# Substitutions in a helical minibinder against an adenine-specific DNA methyltransferase

The binder covers a largely helical surface of a site-specific DNA-methyltransferase (adenine-specific) from Pseudomonadota, where aromatic and aliphatic side chains lie among loops and charged residues. All structures and outcomes described here are computed, and none rests on a binding measurement.

Target sequence, possibly one domain of the enzyme: MGNNKAKLNAFHHRLAQLTFFDPACGCGNFLVIAYRELRQLELAILEKVHKKAQLLEIDTLIKLDVNQCYGIELEEFPAQIAQVALWLTDHQMNQQVSAMFGVYFVRIPLKTSATIVHANALQIDWRNVCPHASFIMAIRLLLAKIFAIYNKMQI

Starting binder, 78 residues in four helices: MESISEIYKELSKFSPEELEKVLKSPKFGRKYERRLDKIFEKFENGGIDEEEFARQIIEVFKEMKEEALRELARRRRS

Modelled complex:
Amino acid sequence: MGNNKAKLNAFHHRLAQLTFFDPACGCGNFLVIAYRELRQLELAILEKVHKKAQLLEIDTLIKLDVNQCYGIELEEFPAQIAQVALWLTDHQMNQQVSAMFGVYFVRIPLKTSATIVHANALQIDWRNVCPHASFIMAIRLLLAKIFAIYNKMQI
Amino acid sequence: MESISEIYKELSKFSPEELEKVLKSPKFGRKYERRLDKIFEKFENGGIDEEEFARQIIEVFKEMKEEALRELARRRRS
């Protein structure tokens, strides 16, 4: 039924619009959890819609990216680790996509990245860190993935 | 590298799966969810300004990470 495929594709597009914000992100552990769960949901959608077809240009079908993740961290080294941890998570998910569809998919690190600001969160305007959505909603979405509050978020 | 806080450094030693199990435990999640919901409500209702909201959110996030680390360390003791 084309209507079910259309609903899944619309949901997939909405997932790509989400943002996640941790204003004290440390080495990025909470952001990594949220991003991994989001990418695992994307993989499940792609499997259902495309039934593991091999001929697809998979890079046009992957919509989710580490650039949906935002963080503030006071210390330079943890901020750098958070950036690397999110990229590593992205790489691991891309390996799972490659295995599922029998293709080779990698993302070029210089193309996009998470926004991890090395700053004192109490001294900056959080709207300047997360400008694509309400920072309140971005924090709530992070919490939903951290605490499994699925019914509250309808995701 | 040695200048990072002990809490954040120690958390990085645990897998995301291990941390997720702690964060999703009923008592842990309910405790911090309730605190954060109160802060969100106060901010949305105009009871605190952005500076106070940021201060309270940061405090809760740091406490969550500290408690998560203590629980992870406890679970790894054999």

Initially, binder helix 1 lies by target Gly26, helix 2 by Phe30 and Ile33, helix 3 along Ile136 to Lys152, and helix 4 across Pro23 and Trp126. All substitutions are in the binder. Each variant is compared with the parent sequence, meaning the best design up to that point.

## 1. L11K+K24I

Once L11K+K24I is made, the predicted interaction with the target is weakened. In helix 2, Ile24 reaches target Ile149 and Met153 but forfeits lysine's salt bridge to Glu37 and hydrogen bond to Tyr150. These polar losses may outweigh the new contacts of binder Lys11 with target Phe77 and Ile81.

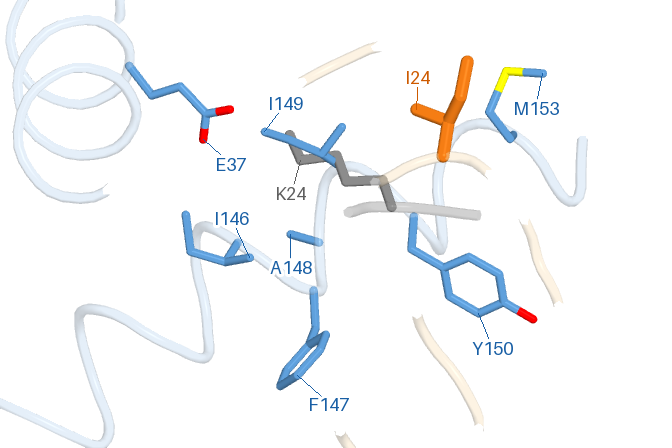
K24I near target Glu37, Ile149 and Tyr150, with the old side chain gray, the new one orange and target residues blue. These views use one predicted model apiece and draw its polar contacts as dashes; some don't hold up in repeat predictions, and the text doesn't count them.

## 2. L23I+E44R

Against the target, the L23I+E44R form is predicted to perform far worse than the parent sequence. Binder Leu23 had rested on target Phe30 and Ile146, while Glu44 paired with target Arg140. The variant cannot be placed reliably, so repulsion between arginines and a poor fit of β-branched isoleucine remain conjectures.

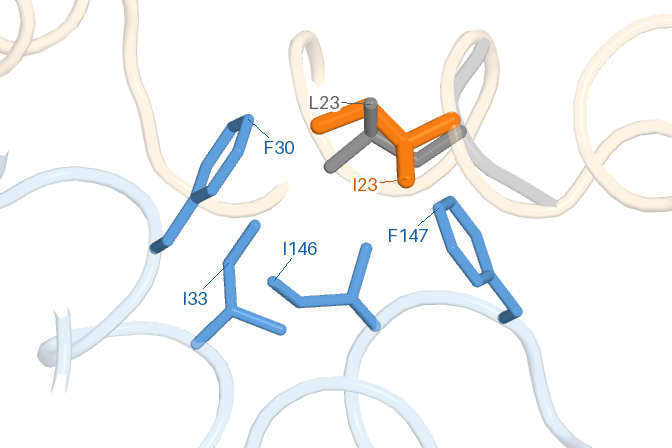
L23I overlaid on the parent pose, with target Phe30 and Ile146.

## 3. M1I+L23Y

Next to the parent sequence, the M1I+L23Y variant is expected to bind worse. Position 1 makes no lasting contact in either form. Binder Tyr23 adds target Ile33, but neighbouring Leu19 loses target Phe30 and Ile33, suggesting that the larger ring crowds helix 2.

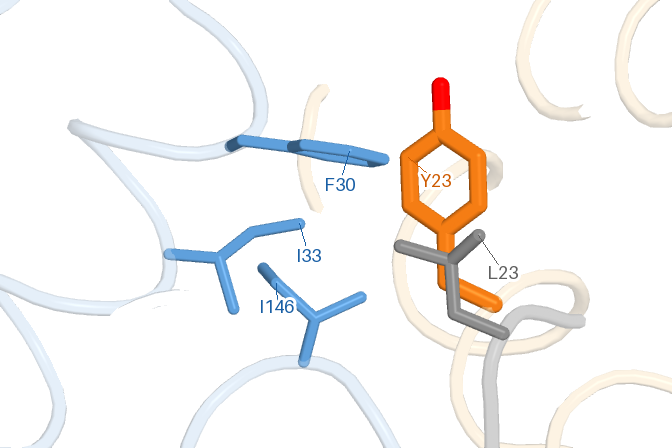
L23Y beside target Phe30, Ile33 and Ile146.

## 4. F53Y+A54R

With F53Y+A54R, the modelled interaction is severely undermined. Both original helix 4 residues touched target Trp126, and Phe53 also met target Phe135. No dependable pose emerges, although a hydroxyl and a long cationic side chain could each suit this aromatic patch poorly.

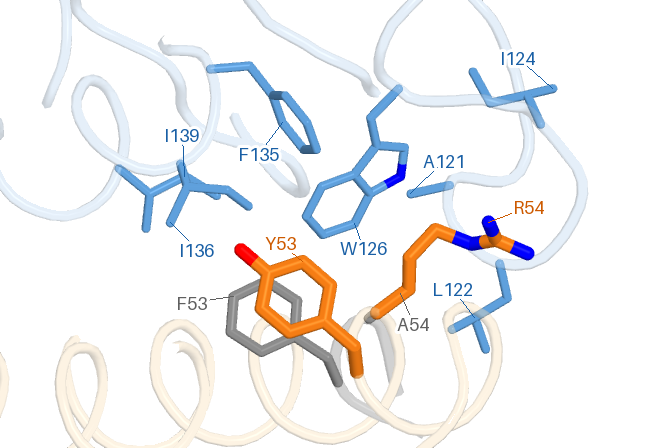
F53Y+A54R near target Trp126 and Phe135.

## 5. P16L

The P16L form performs better than the parent sequence in the prediction and is carried forward. In helix 2, proline touched only target Val32, whereas leucine also reaches Asn29 and Ile33. This broader packing probably explains the gain, which comes despite binder Glu33 losing its salt bridge to target Lys152.

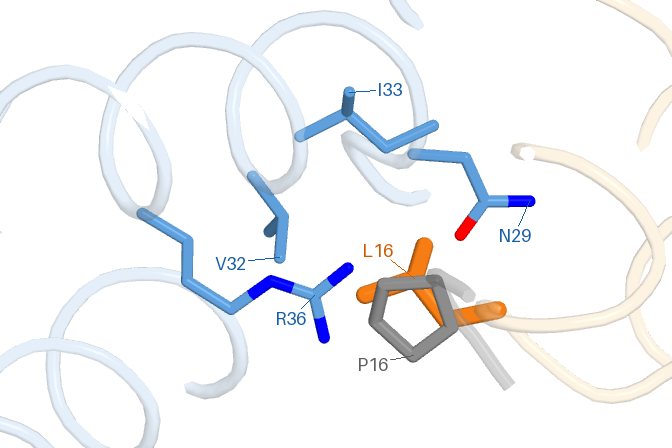
P16L with target Asn29, Val32 and Ile33.

## 6. L16F+F28M

Relative to the parent sequence, L16F+F28M has far worse predicted binding. It alters both the leucine against target Asn29, Val32 and Ile33 and the loop phenylalanine against target Phe147. Without a reliable pose, excess bulk at 16 and the missing ring at 28 are only possible causes.

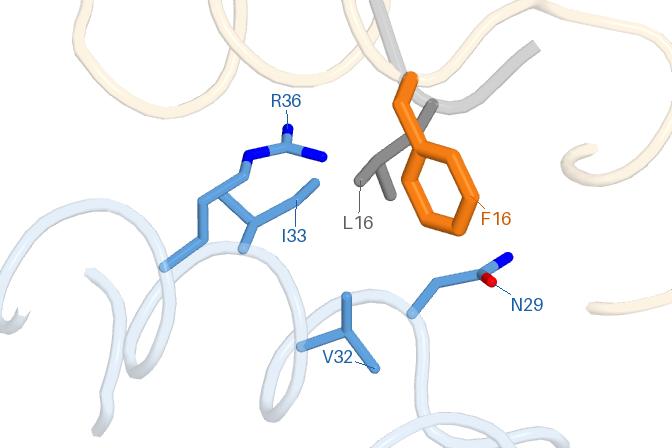
L16F near target Asn29, Val32 and Ile33.

## 7. E33D+M64F

Once E33D+M64F is introduced, the computed interaction is greatly weakened. In helix 4, Phe64 keeps methionine's contact with target Phe30 but loses Phe147, while Asp33 in helix 3 gives up target Tyr150. The binder shifts, and its Leu23 and Lys24 leave target Ile146, perhaps because a rigid ring fits less readily than flexible methionine.

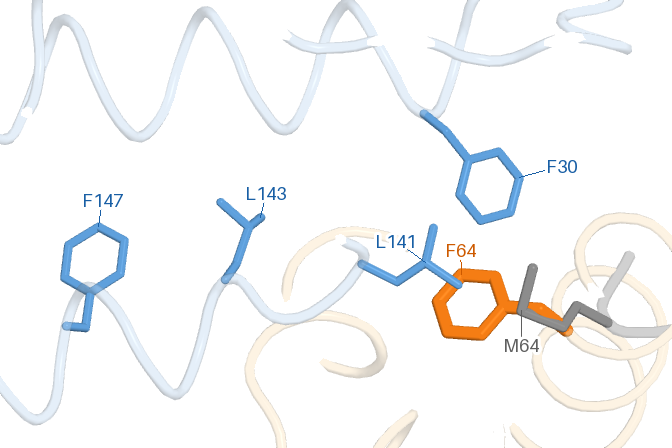
M64F with target Phe30, Leu143 and Phe147.

## 8. S5Q+Y8N

The S5Q+Y8N form is predicted to outperform the parent sequence and replaces it. Both helix 1 positions had only grazed the target in the parent. In a shifted pose, Gln5 meets target Leu74, while Asn8 lies against target Gly26 and hydrogen-bonds to the Ala24 backbone. Either amide may help anchor the helix.

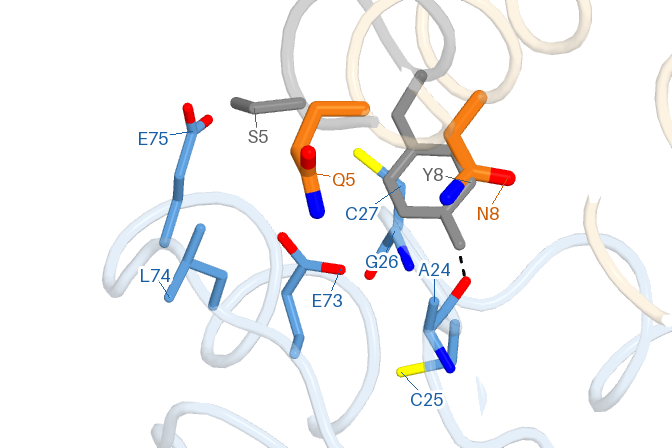
S5Q+Y8N near target Ala24, Gly26 and Leu74.

## 9. E50D+I58L

Next to the parent sequence, E50D+I58L is expected to bind better, and both helix 4 substitutions are retained. Asp50 preserves the salt bridge to target Arg127, although it approaches the like-charged Asp125. Leu58 adds target Ala121 to Pro23, Leu122 and Trp126. A closer hydrophobic fit is plausible, but the two contributions are not separated.

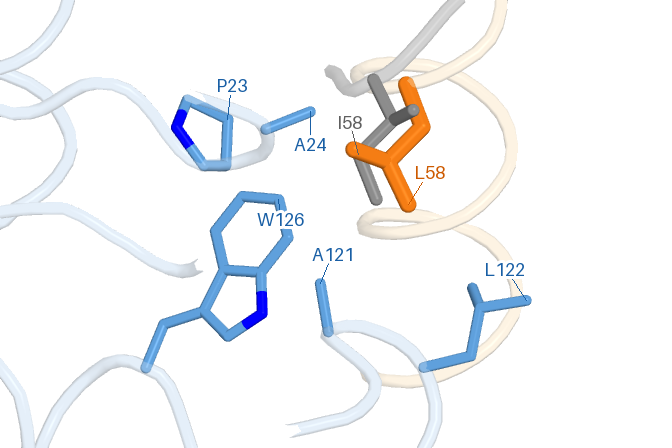
I58L among target Pro23, Ala121, Leu122 and Trp126.

## 10. Q5L+L11R

With Q5L+L11R, the predicted interaction is undermined. Neither new residue engages the target steadily, and the contacts of binder Gln5 with target Leu74 and Glu75 disappear. Binder Asn8 also loses its hydrogen bond, suggesting that helix 1 loosens.

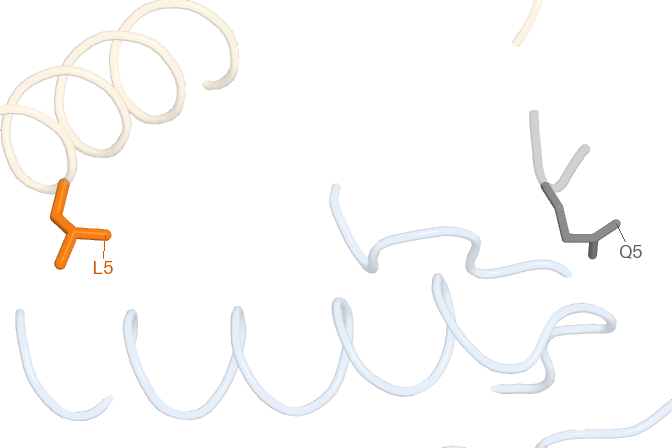
Q5L with the parent overlaid on the variant pose and no target residue near enough to draw.

## 11. L23E+E33N

Against the target, the L23E+E33N form is modelled as far worse than the parent sequence. The pose shifts, and Glu23 lies against target Phe30 and Ile33, losing Ile146 and Phe147. A carboxylate in this nonpolar setting is probably costly, and a new hydrogen bond from binder Asn33 to the target Arg140 backbone does not rescue the variant.

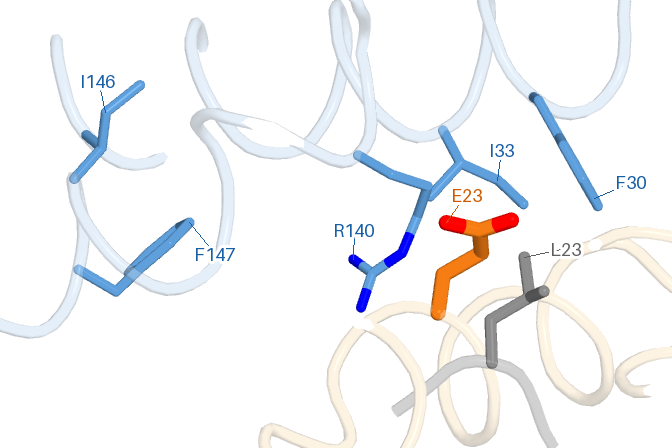
L23E with target Phe30, Ile33, Ile146 and Phe147.

## 12. E33L+F43L

The E33L+F43L variant is predicted to bind about as well as the parent sequence, which is kept. Position 33, previously unengaged, gains target Leu143, Phe147 and Ile149, while Leu43 only skims target Phe135 and Ile136, where phenylalanine had packed. These helix 3 changes may offset each other.

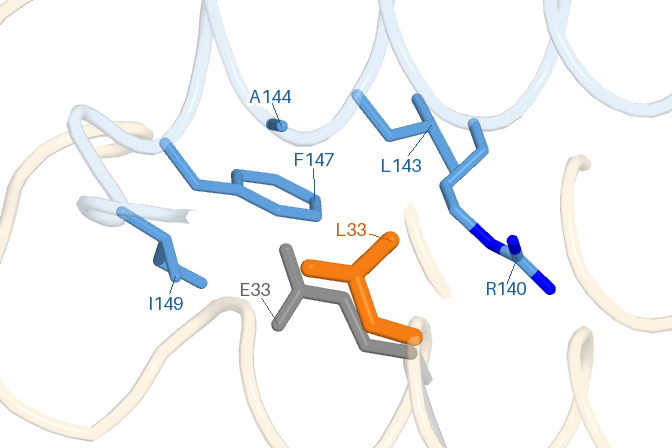
E33L beside target Leu143, Phe147 and Ile149.

## 13. L16V+F61M

Once L16V+F61M is made, the computed interaction weakens. The shorter Val16 no longer reaches target Asn29, and Met61 in helix 4 keeps target Pro23 but loses Ile139 and Leu142. Reduced packing at either site could be responsible.

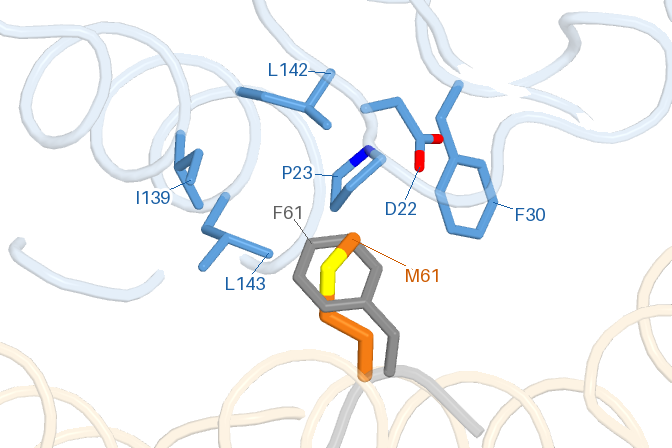
F61M near target Pro23, Ile139 and Leu142.

## 14. L58M

The L58M form performs on a par with the parent sequence in the prediction and is not adopted. Methionine retains target Pro23, Ala121, Leu122 and Trp126 and adds Ala24. The site appears to accept a flexible nonpolar chain without rewarding the extra reach.

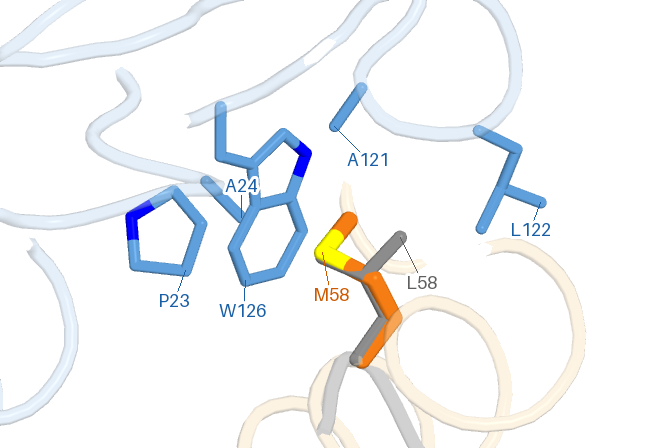
L58M with target Pro23, Ala24 and Trp126.

## 15. E33Y

Next to the parent sequence, E33Y is expected to bind about equally well and is set aside. Tyrosine reaches target Leu143 and Ile149, where glutamate had no stable partner, but binder Leu19 loses target Phe30 and Ile33. Added contact at this position brings no evident net benefit.

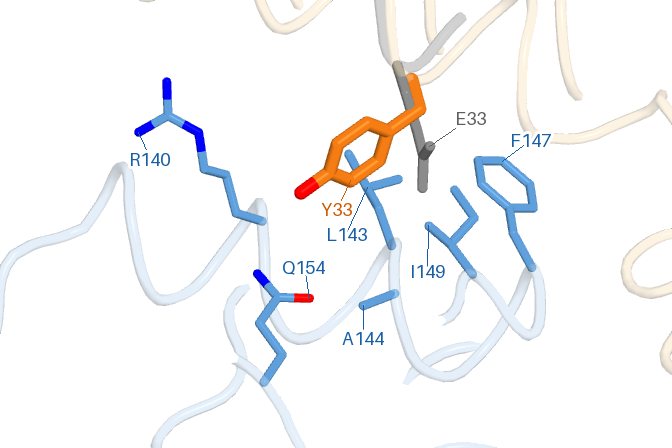
E33Y beside target Leu143 and Ile149.

## 16. K24Y+I57L

With K24Y+I57L, the modelled interaction is weakened. Tyr24 still touches target Glu37 but lacks lysine's salt bridge to it and hydrogen bond to the Lys145 backbone. Leu57 keeps target Trp126 and adds Pro23 as the pose shifts. As with K24I, the lost charge is a plausible cause, though never tested alone.

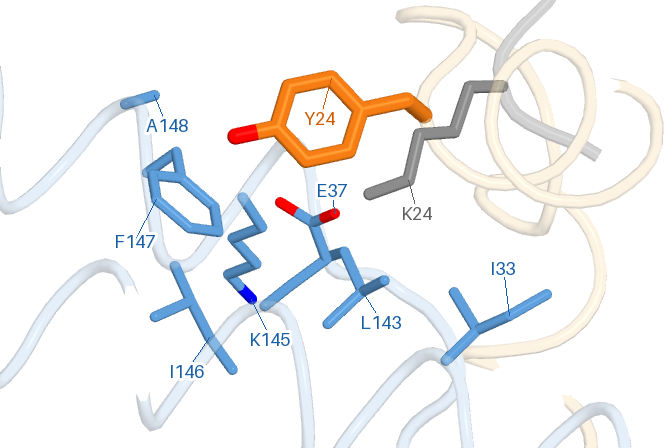
K24Y near target Glu37, Lys145 and Phe147.

## 17. L19I

Against the target, the L19I form is predicted to roughly match the parent sequence, which stays in place. Isoleucine keeps target Asn29 and Ile33 but loses Phe30. A new hydrogen bond from binder Ser12 to target Asn29 may compensate.

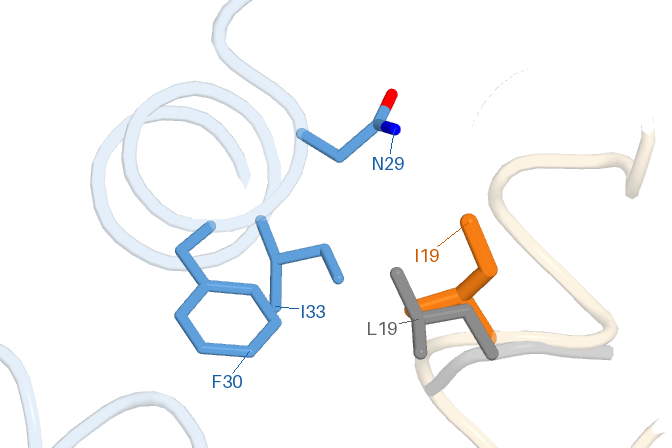
L19I with target Asn29, Phe30 and Ile33.

## 18. L58F

Relative to the parent sequence, L58F has worse predicted binding. Phenylalanine gains target Ala24 but loses Trp126, and contacts along binder helix 2 rearrange. Since isoleucine, leucine and methionine all reach Trp126, the ring is probably too bulky or rigid for this site.

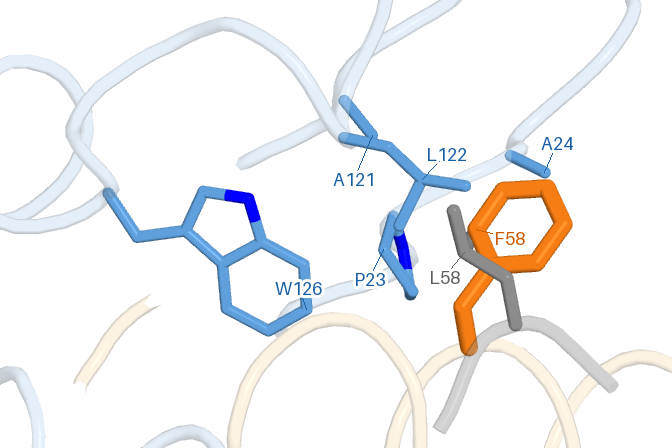
L58F among target Ala24, Leu122 and Trp126.

## Final design and interface preferences

The best design is P16L+S5Q+Y8N+E50D+I58L. It is predicted to bind far better than the starting binder, with a confidently modelled interface.

Final sequence: MESIQEINKELSKFSLEELEKVLKSPKFGRKYERRLDKIFEKFENGGIDDEEFARQILEVFKEMKEEALRELARRRRS

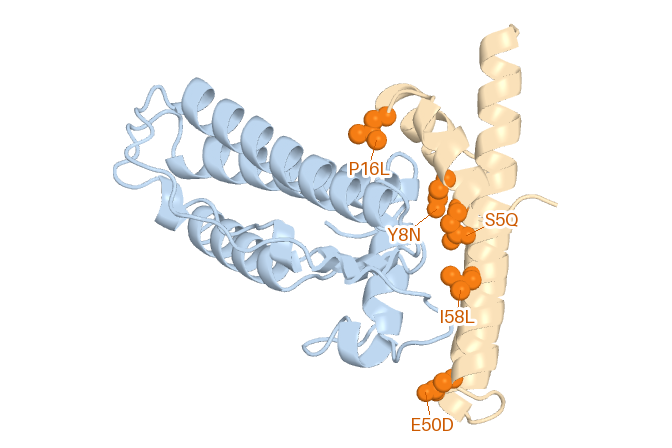
The final complex, with the target pale blue, the binder pale orange and side chains that differ from the start as orange spheres.

The predictions favor a broad hydrophobic face. Binder Leu16, Leu19 and Leu23 cover the target helix from Asn29 to Ile33, while Leu23, Phe28 and Met64 gather around target Phe147. Binder Phe40, Phe43 and Phe61 line target Phe135 to Leu142, and Phe53, Ala54, Ile57 and Leu58 surround target Trp126. Single substitutions support leucine over proline at 16, leucine or isoleucine at 19, and leucine or methionine over phenylalanine at 58.

Around this face, the favored design places amides at binder positions 5 and 8 against target loops. It also pairs binder Glu20, Lys24, Asp37, Asp50 and Lys65 with target Arg36, Glu37, Arg140, Arg127 and Asp22, respectively. Added bulk at binder position 33 offers little.

With less certainty, because the substitutions came in pairs, the predictions argue against replacing binder Leu23, removing the charge of Lys24, trimming Phe61, enlarging Leu16 or Met64 to phenylalanine, or adding polar bulk at 53 and 54.